# Mutating a nanobody against a ribonuclease P protein

The target was the ribonuclease P protein component from Microbacteriaceae.

Target sequence: MLARRNRLTTGEEYRSTVRRGRRFVGPHTVTYIRASDSSDARFGFIVAKNVGGAVVRNRVRRRLKAASYDLLPAVSGGLDVVVRALPGASSQPYGVLFDELSTSLRKGSVLA

Starting nanobody, numbered sequentially along the chain: QVQLQESGGGLVQAGGSLRLSCTTSGLDINDATVSWFRQAPGEEREFVGAIIVRADLTDYADSVKGRFTISRDNAKNTFYLQMNSLKTEDTAVYYCAARRIGSGGGRDDPAYWGQGTQVTVSS

This is the structural model for those sequences.
């Protein structure tokens, strides 16, 4: 699981990242990446009602958190990252969501 | 059942090179993170390096960066640790370890472990 130091915790952190971050669109996710004053990479997740019911949204959120956790050792510090799920994310295998996140981070030049 | 088996350990002089192998079975390597750890007598086990296979990303401990390289042979389900410019402080039992991506376990807490192979670096 993502440690507390690797999580965005406030609405302002989310809004700033979405508003001011670089945007990378995948088939089932949108990833926003912004430089931050922290030494760590920090992740936030947006899974809205257009993805599905509460059980479905919680599962998608957990999978995106897990993908971020798996990639974290290779991610540059000093970043805020927000990952938004799109409709259809719930029907994808974990590997597809992992691949989309890694591709977005690579396009952002933040994977080692 | 997942199995990991290390081989290739031995005695080598300082400044020399050695390649360790880790053969895997019972694991879809495309969905794995494979790691190398080492443990010297009386010390805690320490991380050496890992590969996230699906993303083809490697990471190394600072103490070995630039000297050690992880590679793989998918046809043989085998991972390698190439160790160059060996130092006496590299002497340890080396372990291959693995976890499935998405399983919730950390890089430092792999689910599966090999039995280890001894590397001894003499001066």
């Amino acid at each position: 699981m993502l440690a507390r130091r690797n999580r965005l915790t406030t609405g302002e952190e989310y809004r700033s990242t979405v508003r001011r971050g670089r945007r990378f669109v995948g088939p089932h996710t949108v990833t926003y990446i912004r430089a931050s004053d922290s030494s760590d990479a920090r992740f936030g997740f947006i899974v809205a009602k257009n993805v599905g019911g509460a059980v479905v949204r919680n599962r998608v959120r957990r999978r995106l958190k897990a993908a971020s956790y798996d990639l974290l050792p290779a991610v540059s510090g000093g970043l805020d990252v927000v990952v938004r799920a799109l409709p259809g994310a719930s029907s994808q295998p974990y590997g597809v969501l992992f691949d989309e996140l890694s591709t977005s981070l690579r396009k952002g030049s933040v994977l080692a | 059942q997942v199995q990991l088996q290390e081989s290739g350990g031995g005695l080598v002089q300082a400044g020399g090179s050695l390649r360790l192998s880790c053969t895997t079975s019972g694991l879809d390597i495309n969905d794995a993170t494979v790691s190398w750890f080492r443990q010297a007598p009386g010390e805690e086990r320490e991380f050496v390096g890992a590969i996230i296979v699906r993303a083809d990303l490697t990471d190394y401990a600072d103490s070995v960066k630039g000297r050690f390289t992880i590679s793989r042979d998918n046809a043989k389900n085998t991972f390698y640790l190439q160790m160059n410019s060996l130092k006496t402080e590299d002497t340890a039992v080396y372990y291959c370890a693995a976890r499935r991506i998405g399983s919730g376990g950390g890089r430092d807490d792999p689910a599966y472990w090999g039995q280890g192979t001894q590397v001894t670096v003499s001066s």

All structures and binding effects were predicted from computer models, and none was measured.

## 1. D59E and I101Y

The first candidate carried the nanobody mutations D59E and I101Y. In the starting design, which served as the baseline, D59 in CDR2 grazed target P73, and I101 in CDR3 rested against target D70, Y94 and F98.

Predicted affinity stood far below that of the baseline, and no reliable complex emerged. Tyrosine may have been too bulky for the space at 101, though D59E could also have contributed.

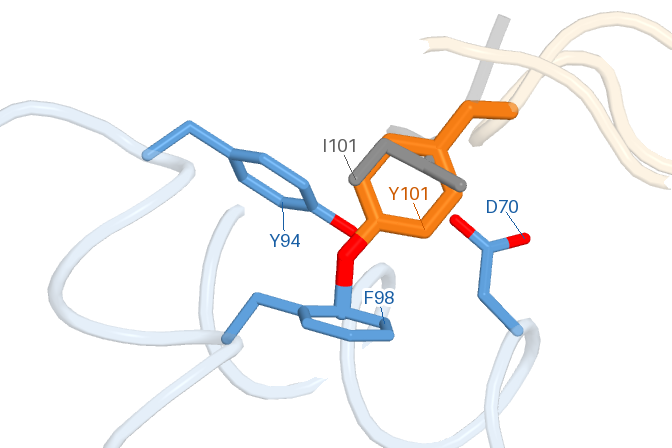
I101Y beside target D70, Y94 and F98, with the old side chain gray, the new one orange and target residues blue. Only one of the repeated predictions is pictured each time, with dashes for its possible hydrogen bonds; only those that persist from model to model count as bonds in the text.

## 2. L57F and I101V

L57F replaced a CDR2 leucine lying against target A74 and L111, while I101V shortened the side chain meeting target D70, Y94 and F98.

Predicted affinity was roughly retained, and the baseline stayed. F57 met target P73, A74 and A112, V101 no longer reached target F98, and binder I52 gained contact with target P73. Both replacements were hydrophobic, and their gains and losses may have cancelled.

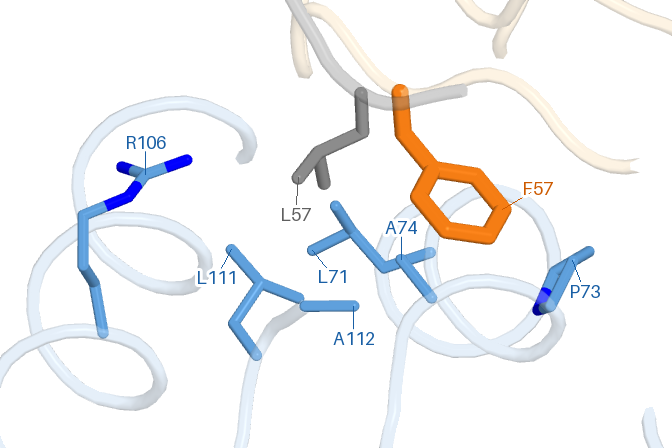
L57F among target L71, P73, A74, R106, L111 and A112.

## 3. L57R and D59E

L57R put a charge where leucine touched target A74 and L111, and D59E lengthened the acid at the edge of target P73.

The pair was predicted to be strongly affinity-reducing, with no dependable binding pose. Arginine probably suited that nonpolar patch poorly, but D59E, shared with candidate 1, remained a suspect too.

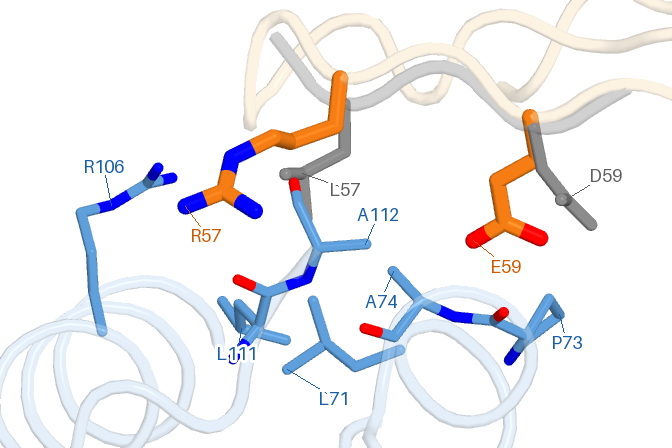
L57R and D59E overlaid on the baseline pose, near target P73, A74 and L111.

## 4. I101L

I101L moved the branch point of the side chain nestled against target D70, Y94 and F98.

With it applied, predicted binding was enhanced, and this became the baseline. Leucine touched the same three residues, so the contacts alone did not explain the gain. Branching farther from the backbone may have let the same hydrophobic volume fit more comfortably.

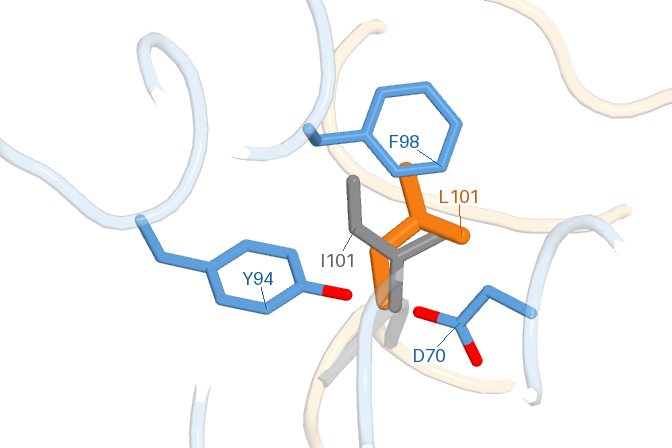
I101L beside target D70, Y94 and F98.

## 5. R100Y and G105R

Both mutations lay in CDR3, where R100 had no consistent contact with the target and G105 only brushed target Y69.

In the model they appeared to enhance binding, and both joined the baseline. Y100 still had no consistent partner, R105 stayed peripheral, and the salt bridge from binder R99 to target D70 disappeared. The contacts offered no explanation for the gain, and neither mutation could be credited alone.

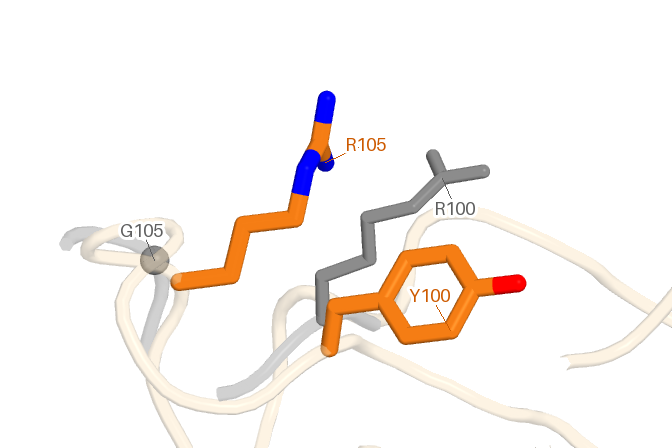
G105R and R100Y, with no target residue close enough to be drawn.

## 6. I52L, L101R and G104Y

I52L altered a CDR2 contact with target F98. L101R replaced the leucine then touching target D70 and F98, and G104Y enlarged a glycine skimming target M1 and Y69.

Computed affinity fell far below the baseline's, and the model found no convincing pose. Arginine might in principle pair with target D70, but position 101 also faced an aromatic ring, where burying a charge could be costly. The other two mutations may have shared the blame.

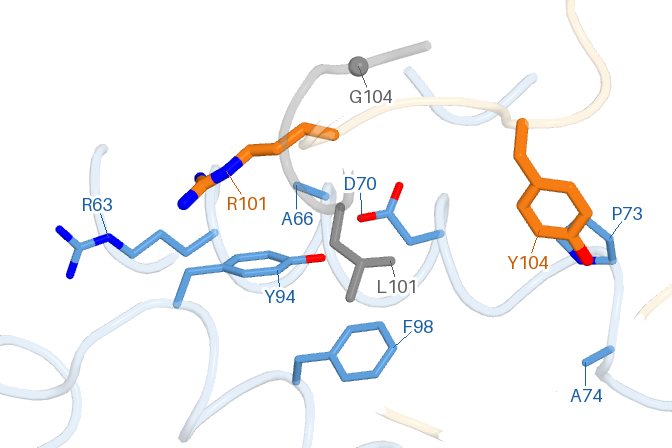
L101R and G104Y near target A66, D70, Y94 and F98.

## 7. L101Y and G104L

L101Y placed a ring at the contact with target D70 and F98, and G104L added a side chain at the fringe of target M1 and Y69.

Predicted affinity was greatly diminished, and the complex could not be modelled reliably. Tyrosine at 101 had again accompanied a lost pose, suggesting a size limit, although removing the flexible glycine may also have mattered.

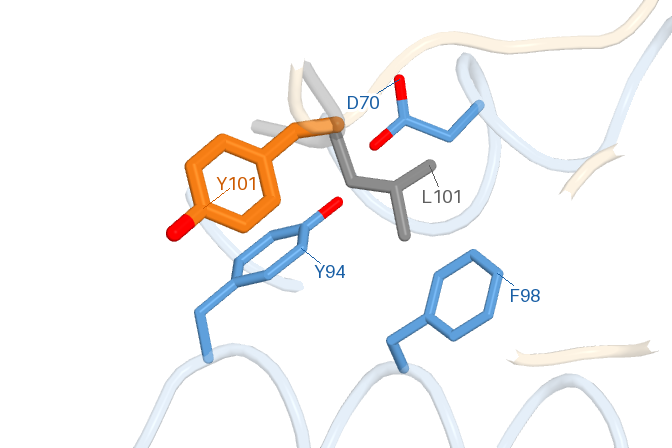
L101Y overlaid on the baseline pose, beside target D70, Y94 and F98.

## 8. R54T, L57S and T58R

All three mutations lay in CDR2. R54 formed a salt bridge with target D99, hydrogen-bonded to the backbone of target G95, and lay against both residues and target F98. L57 covered target A74 and L111, while T58 grazed target A112.

The combination was predicted to be severely affinity-reducing and gave no trustworthy pose. Short polar side chains at 54 and 57 probably sacrificed an ion pair and a hydrophobic contact together.

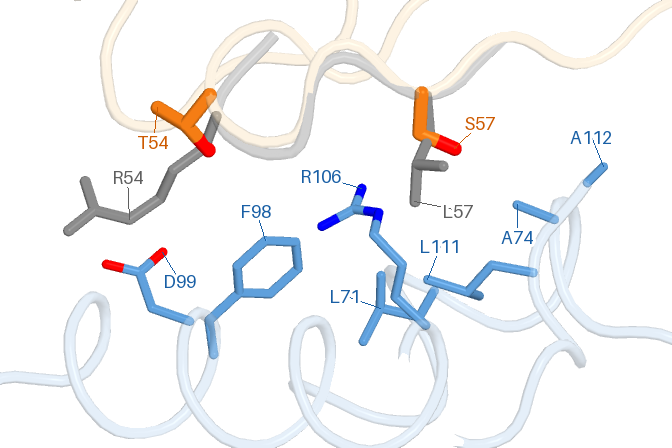
R54T and L57S overlaid on the baseline pose, near target A74, F98, D99 and L111.

## 9. T33G, D108N and A111D

T33G lay in CDR1, and D108N and A111D in CDR3. None of the original residues touched the target consistently.

With these applied, modelled binding was enhanced, and all three entered the baseline. The new residues made no regular contacts either, but binder R99 regained its salt bridge to target D70, G104 formed a main-chain hydrogen bond with target M1, and R107 settled against target P73. Binder R54 lost its packing on target D99 but kept the salt bridge. The mutations may have acted indirectly, by repositioning CDR3.

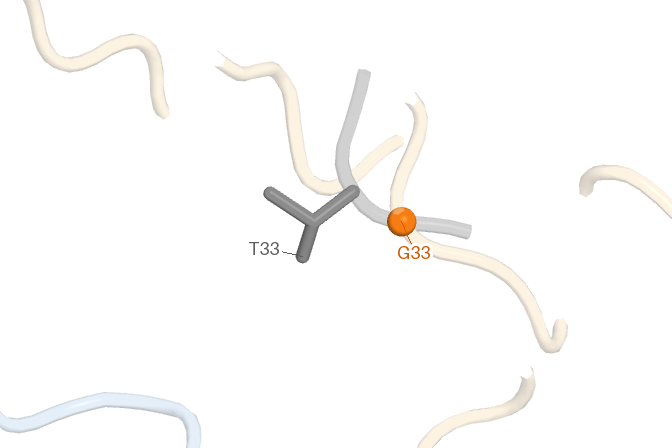
T33G, with no target residue near enough to be drawn.

## 10. S103L and R105G

S103L changed a residue with no regular target partner. R105G restored glycine where arginine lightly touched target Y69 and D70.

The modelled pair appeared to impair binding and was dropped. L103 found no partner and G105 kept the same marginal contacts, so the interface gave no clear reason.

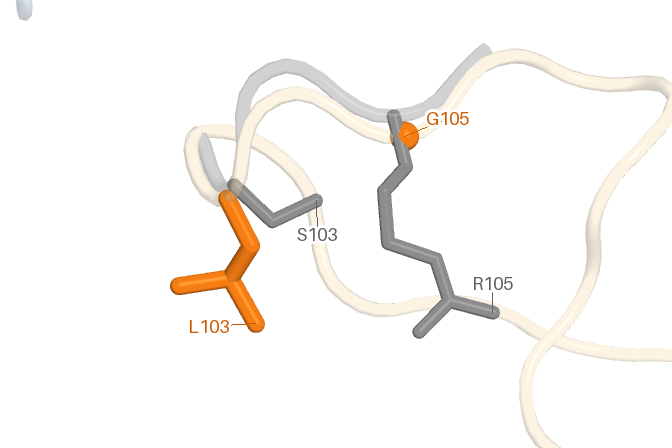
R105G and S103L, with no target residue within drawing range.

## 11. R99N and L101I

R99N replaced the arginine paired with target D70, and L101I returned isoleucine to the contact with target D70 and F98.

Predicted affinity stood below that of the baseline. N99 made no lasting contact, although I101 also reached target Y94 and binder R54 lay against target D99 again. Candidate 4 had already favored leucine at 101, so the decline could not be assigned to the missing salt bridge alone.

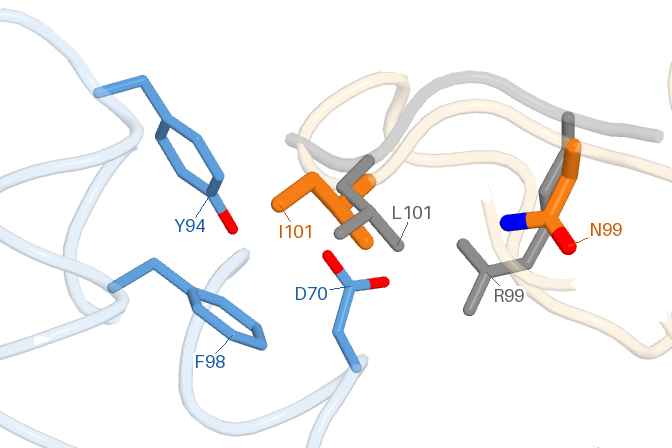
L101I and R99N beside target D70, Y94 and F98.

## 12. I52S

I52S put a small polar residue in place of the isoleucine resting on target F98.

Predicted affinity was sharply diminished, with no credible pose. Because this mutation came alone, it pointed to a need for hydrophobic bulk at 52, probably to cover the phenylalanine ring.

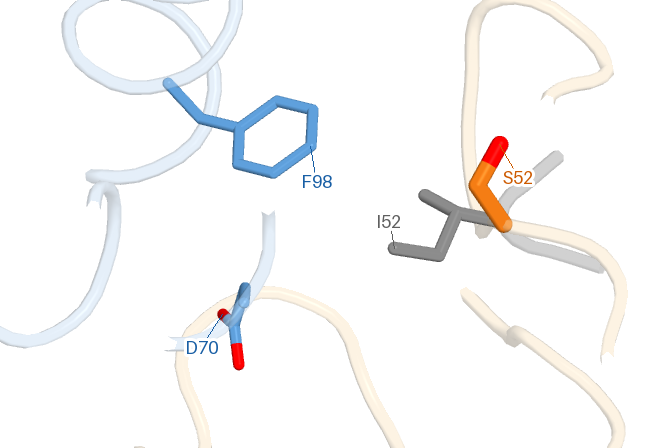
I52S overlaid on the baseline pose, near target D70 and F98.

## 13. I52L and G104H

I52L reshaped the side chain on target F98, and G104H replaced the glycine whose backbone bonded to that of target M1.

The pair was predicted to be affinity-reducing. L52 still met target F98 and binder R54 regained packing on target D99, but H104 lost the hydrogen bond and only skimmed target M1 and R62. The loop may have favored glycine's flexibility, although a cost from I52L was not excluded.

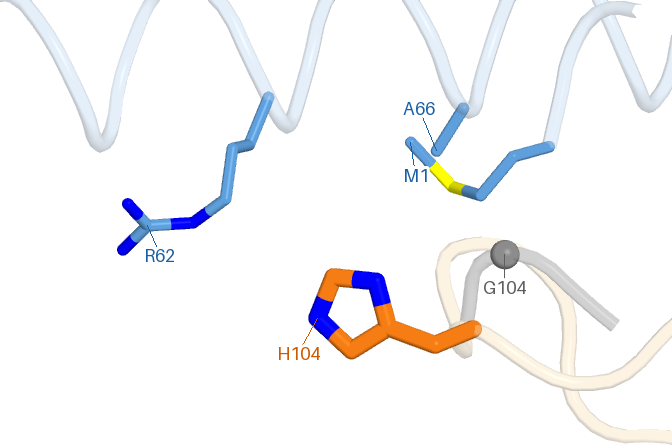
G104H near target M1, R62 and A66.

## 14. R54M, G102S and R105I

R54M replaced the arginine that lay on target G95 and F98 and paired with target D99. G102S changed a residue whose backbone hydrogen-bonded to target D70, and R105I one on the margin of target Y69 and D70.

With these applied, predicted binding was greatly reduced, and no clear pose remained. Methionine could mimic arginine's long stem but not its charge, which was one plausible cause among the three changes.

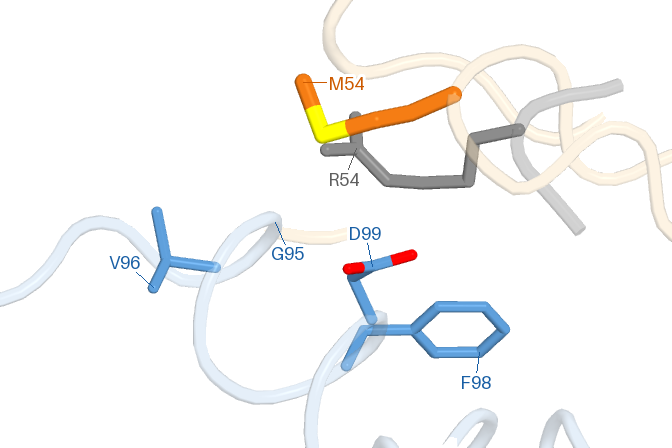
R54M beside target G95, V96, F98 and D99.

## 15. L101Q

L101Q introduced a polar amide of similar size where leucine met target D70 and F98.

In the model it appeared to impair binding severely. Q101 hydrogen-bonded to target D70 and touched target Y94, but left target F98. Binder I52, R54 and R107 gained contacts with target D70, D99 and Y69, respectively. Meanwhile, binder A55 and G102 lost their backbone hydrogen bonds to target R106 and D70, and L57 slipped off target L111. The new polar bonds apparently could not repay the lost hydrophobic fit and the rearrangement around it.

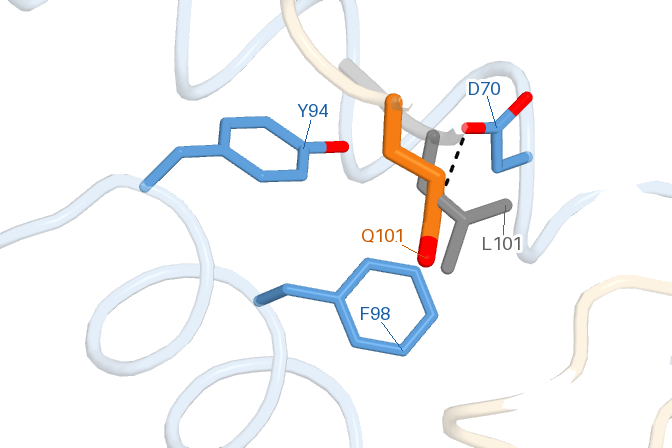
L101Q beside target D70, Y94 and F98.

## 16. G102N and R105K

G102N added a side chain to the glycine bonded to target D70, and R105K kept a positive charge on the outskirts of target Y69 and D70.

Computed affinity came in below the baseline's. N102 retained the backbone bond and also touched target Y94, while K105 stayed marginal. The contacts did not account for the decline, though loop strain from replacing glycine was possible.

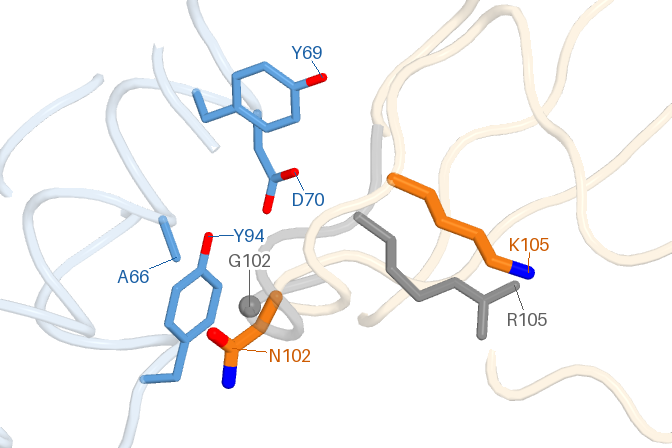
G102N and R105K near target A66, Y69, D70 and Y94.

## 17. R54K, L57S and G102Y

R54K changed the cation paired with target D99, L57S shrank the side chain on target A74 and L111, and G102Y enlarged the glycine bonded to target D70.

Predicted affinity was heavily diminished, and no pose was dependable. Keeping the charge at 54 was not enough in this combination, but with two other contacts altered, lysine itself could not be judged.

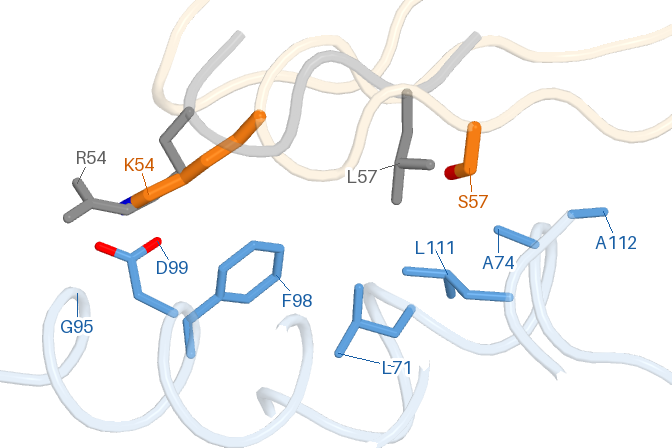
R54K and L57S overlaid near target A74, G95, F98, D99 and L111.

## 18. R54S and R105M

R54S shortened the residue spanning target G95, F98 and D99, and R105M removed the charge bordering target Y69 and D70.

The pair was predicted to be strongly affinity-reducing, with no reliable complex. Serine could supply neither arginine's reach nor its salt bridge, which made R54S a likely contributor, though R105M may have mattered too.

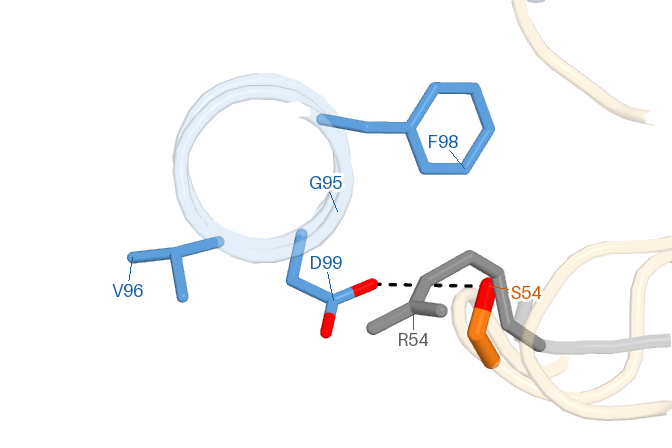
R54S beside target G95, V96, F98 and D99.

## 19. R105W

R105W placed a large aromatic group where arginine only brushed target Y69 and D70.

With it applied, predicted binding was much reduced. W105 merely grazed target Y69, and so small a change in contacts did not explain the drop. Tryptophan may have disturbed the loop, or arginine may have offered longer-range attraction to target D70.

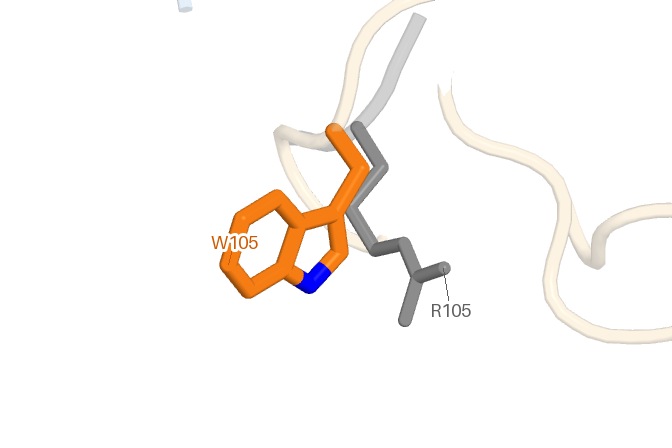
R105W, with no target residue close enough to be drawn.

## What the predictions favored

The best design was candidate 9, which carried T33G, R100Y, I101L, G105R, D108N and A111D. Its interface was modelled with confidence, and its predicted binding was far better than that of the starting nanobody.

Final sequence: QVQLQESGGGLVQAGGSLRLSCTTSGLDINDAGVSWFRQAPGEEREFVGAIIVRADLTDYADSVKGRFTISRDNAKNTFYLQMNSLKTEDTAVYYCAARYLGSGRGRNDPDYWGQGTQVTVSS

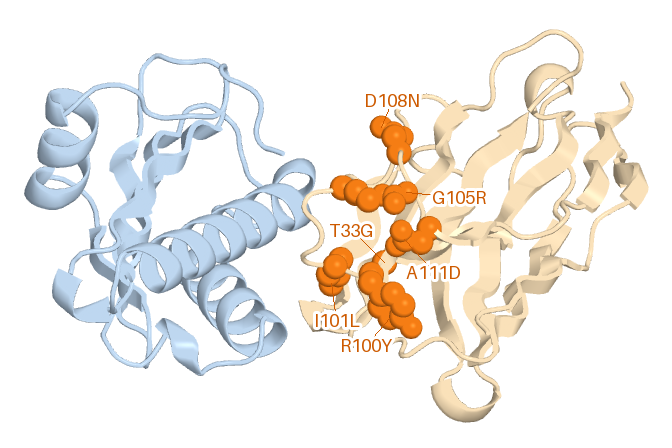
The whole final complex, with the target pale blue, the binder pale orange and side chains that differ from the start as orange spheres.

The predictions favored hydrophobic cover for target F98, supplied by binder I52, A55 and L101 together with R54. Single mutations gave the clearest guidance: leucine beat isoleucine at 101, while glutamine there and serine at 52 were very costly. Binder position 57, facing target A74 and L111, also appeared to need a nonpolar side chain, with phenylalanine tolerated alongside I101V.

Around this core, the favored design paired binder R54 with target D99 and binder R99 with target D70, and laid binder R107 against target P73. Every candidate replacing R54 lost its pose, though each carried other mutations. The backbones of binder A55, G102 and G104 bonded to target R106, D70 and M1, and no candidate replacing either glycine kept its predicted affinity.

Overall, the models favored keeping those arginines and glycines, along with the peripheral R105. They argued against polar residues at 52, 57 and 101, against tryptophan at 105 and, less certainly, against tyrosine at 101.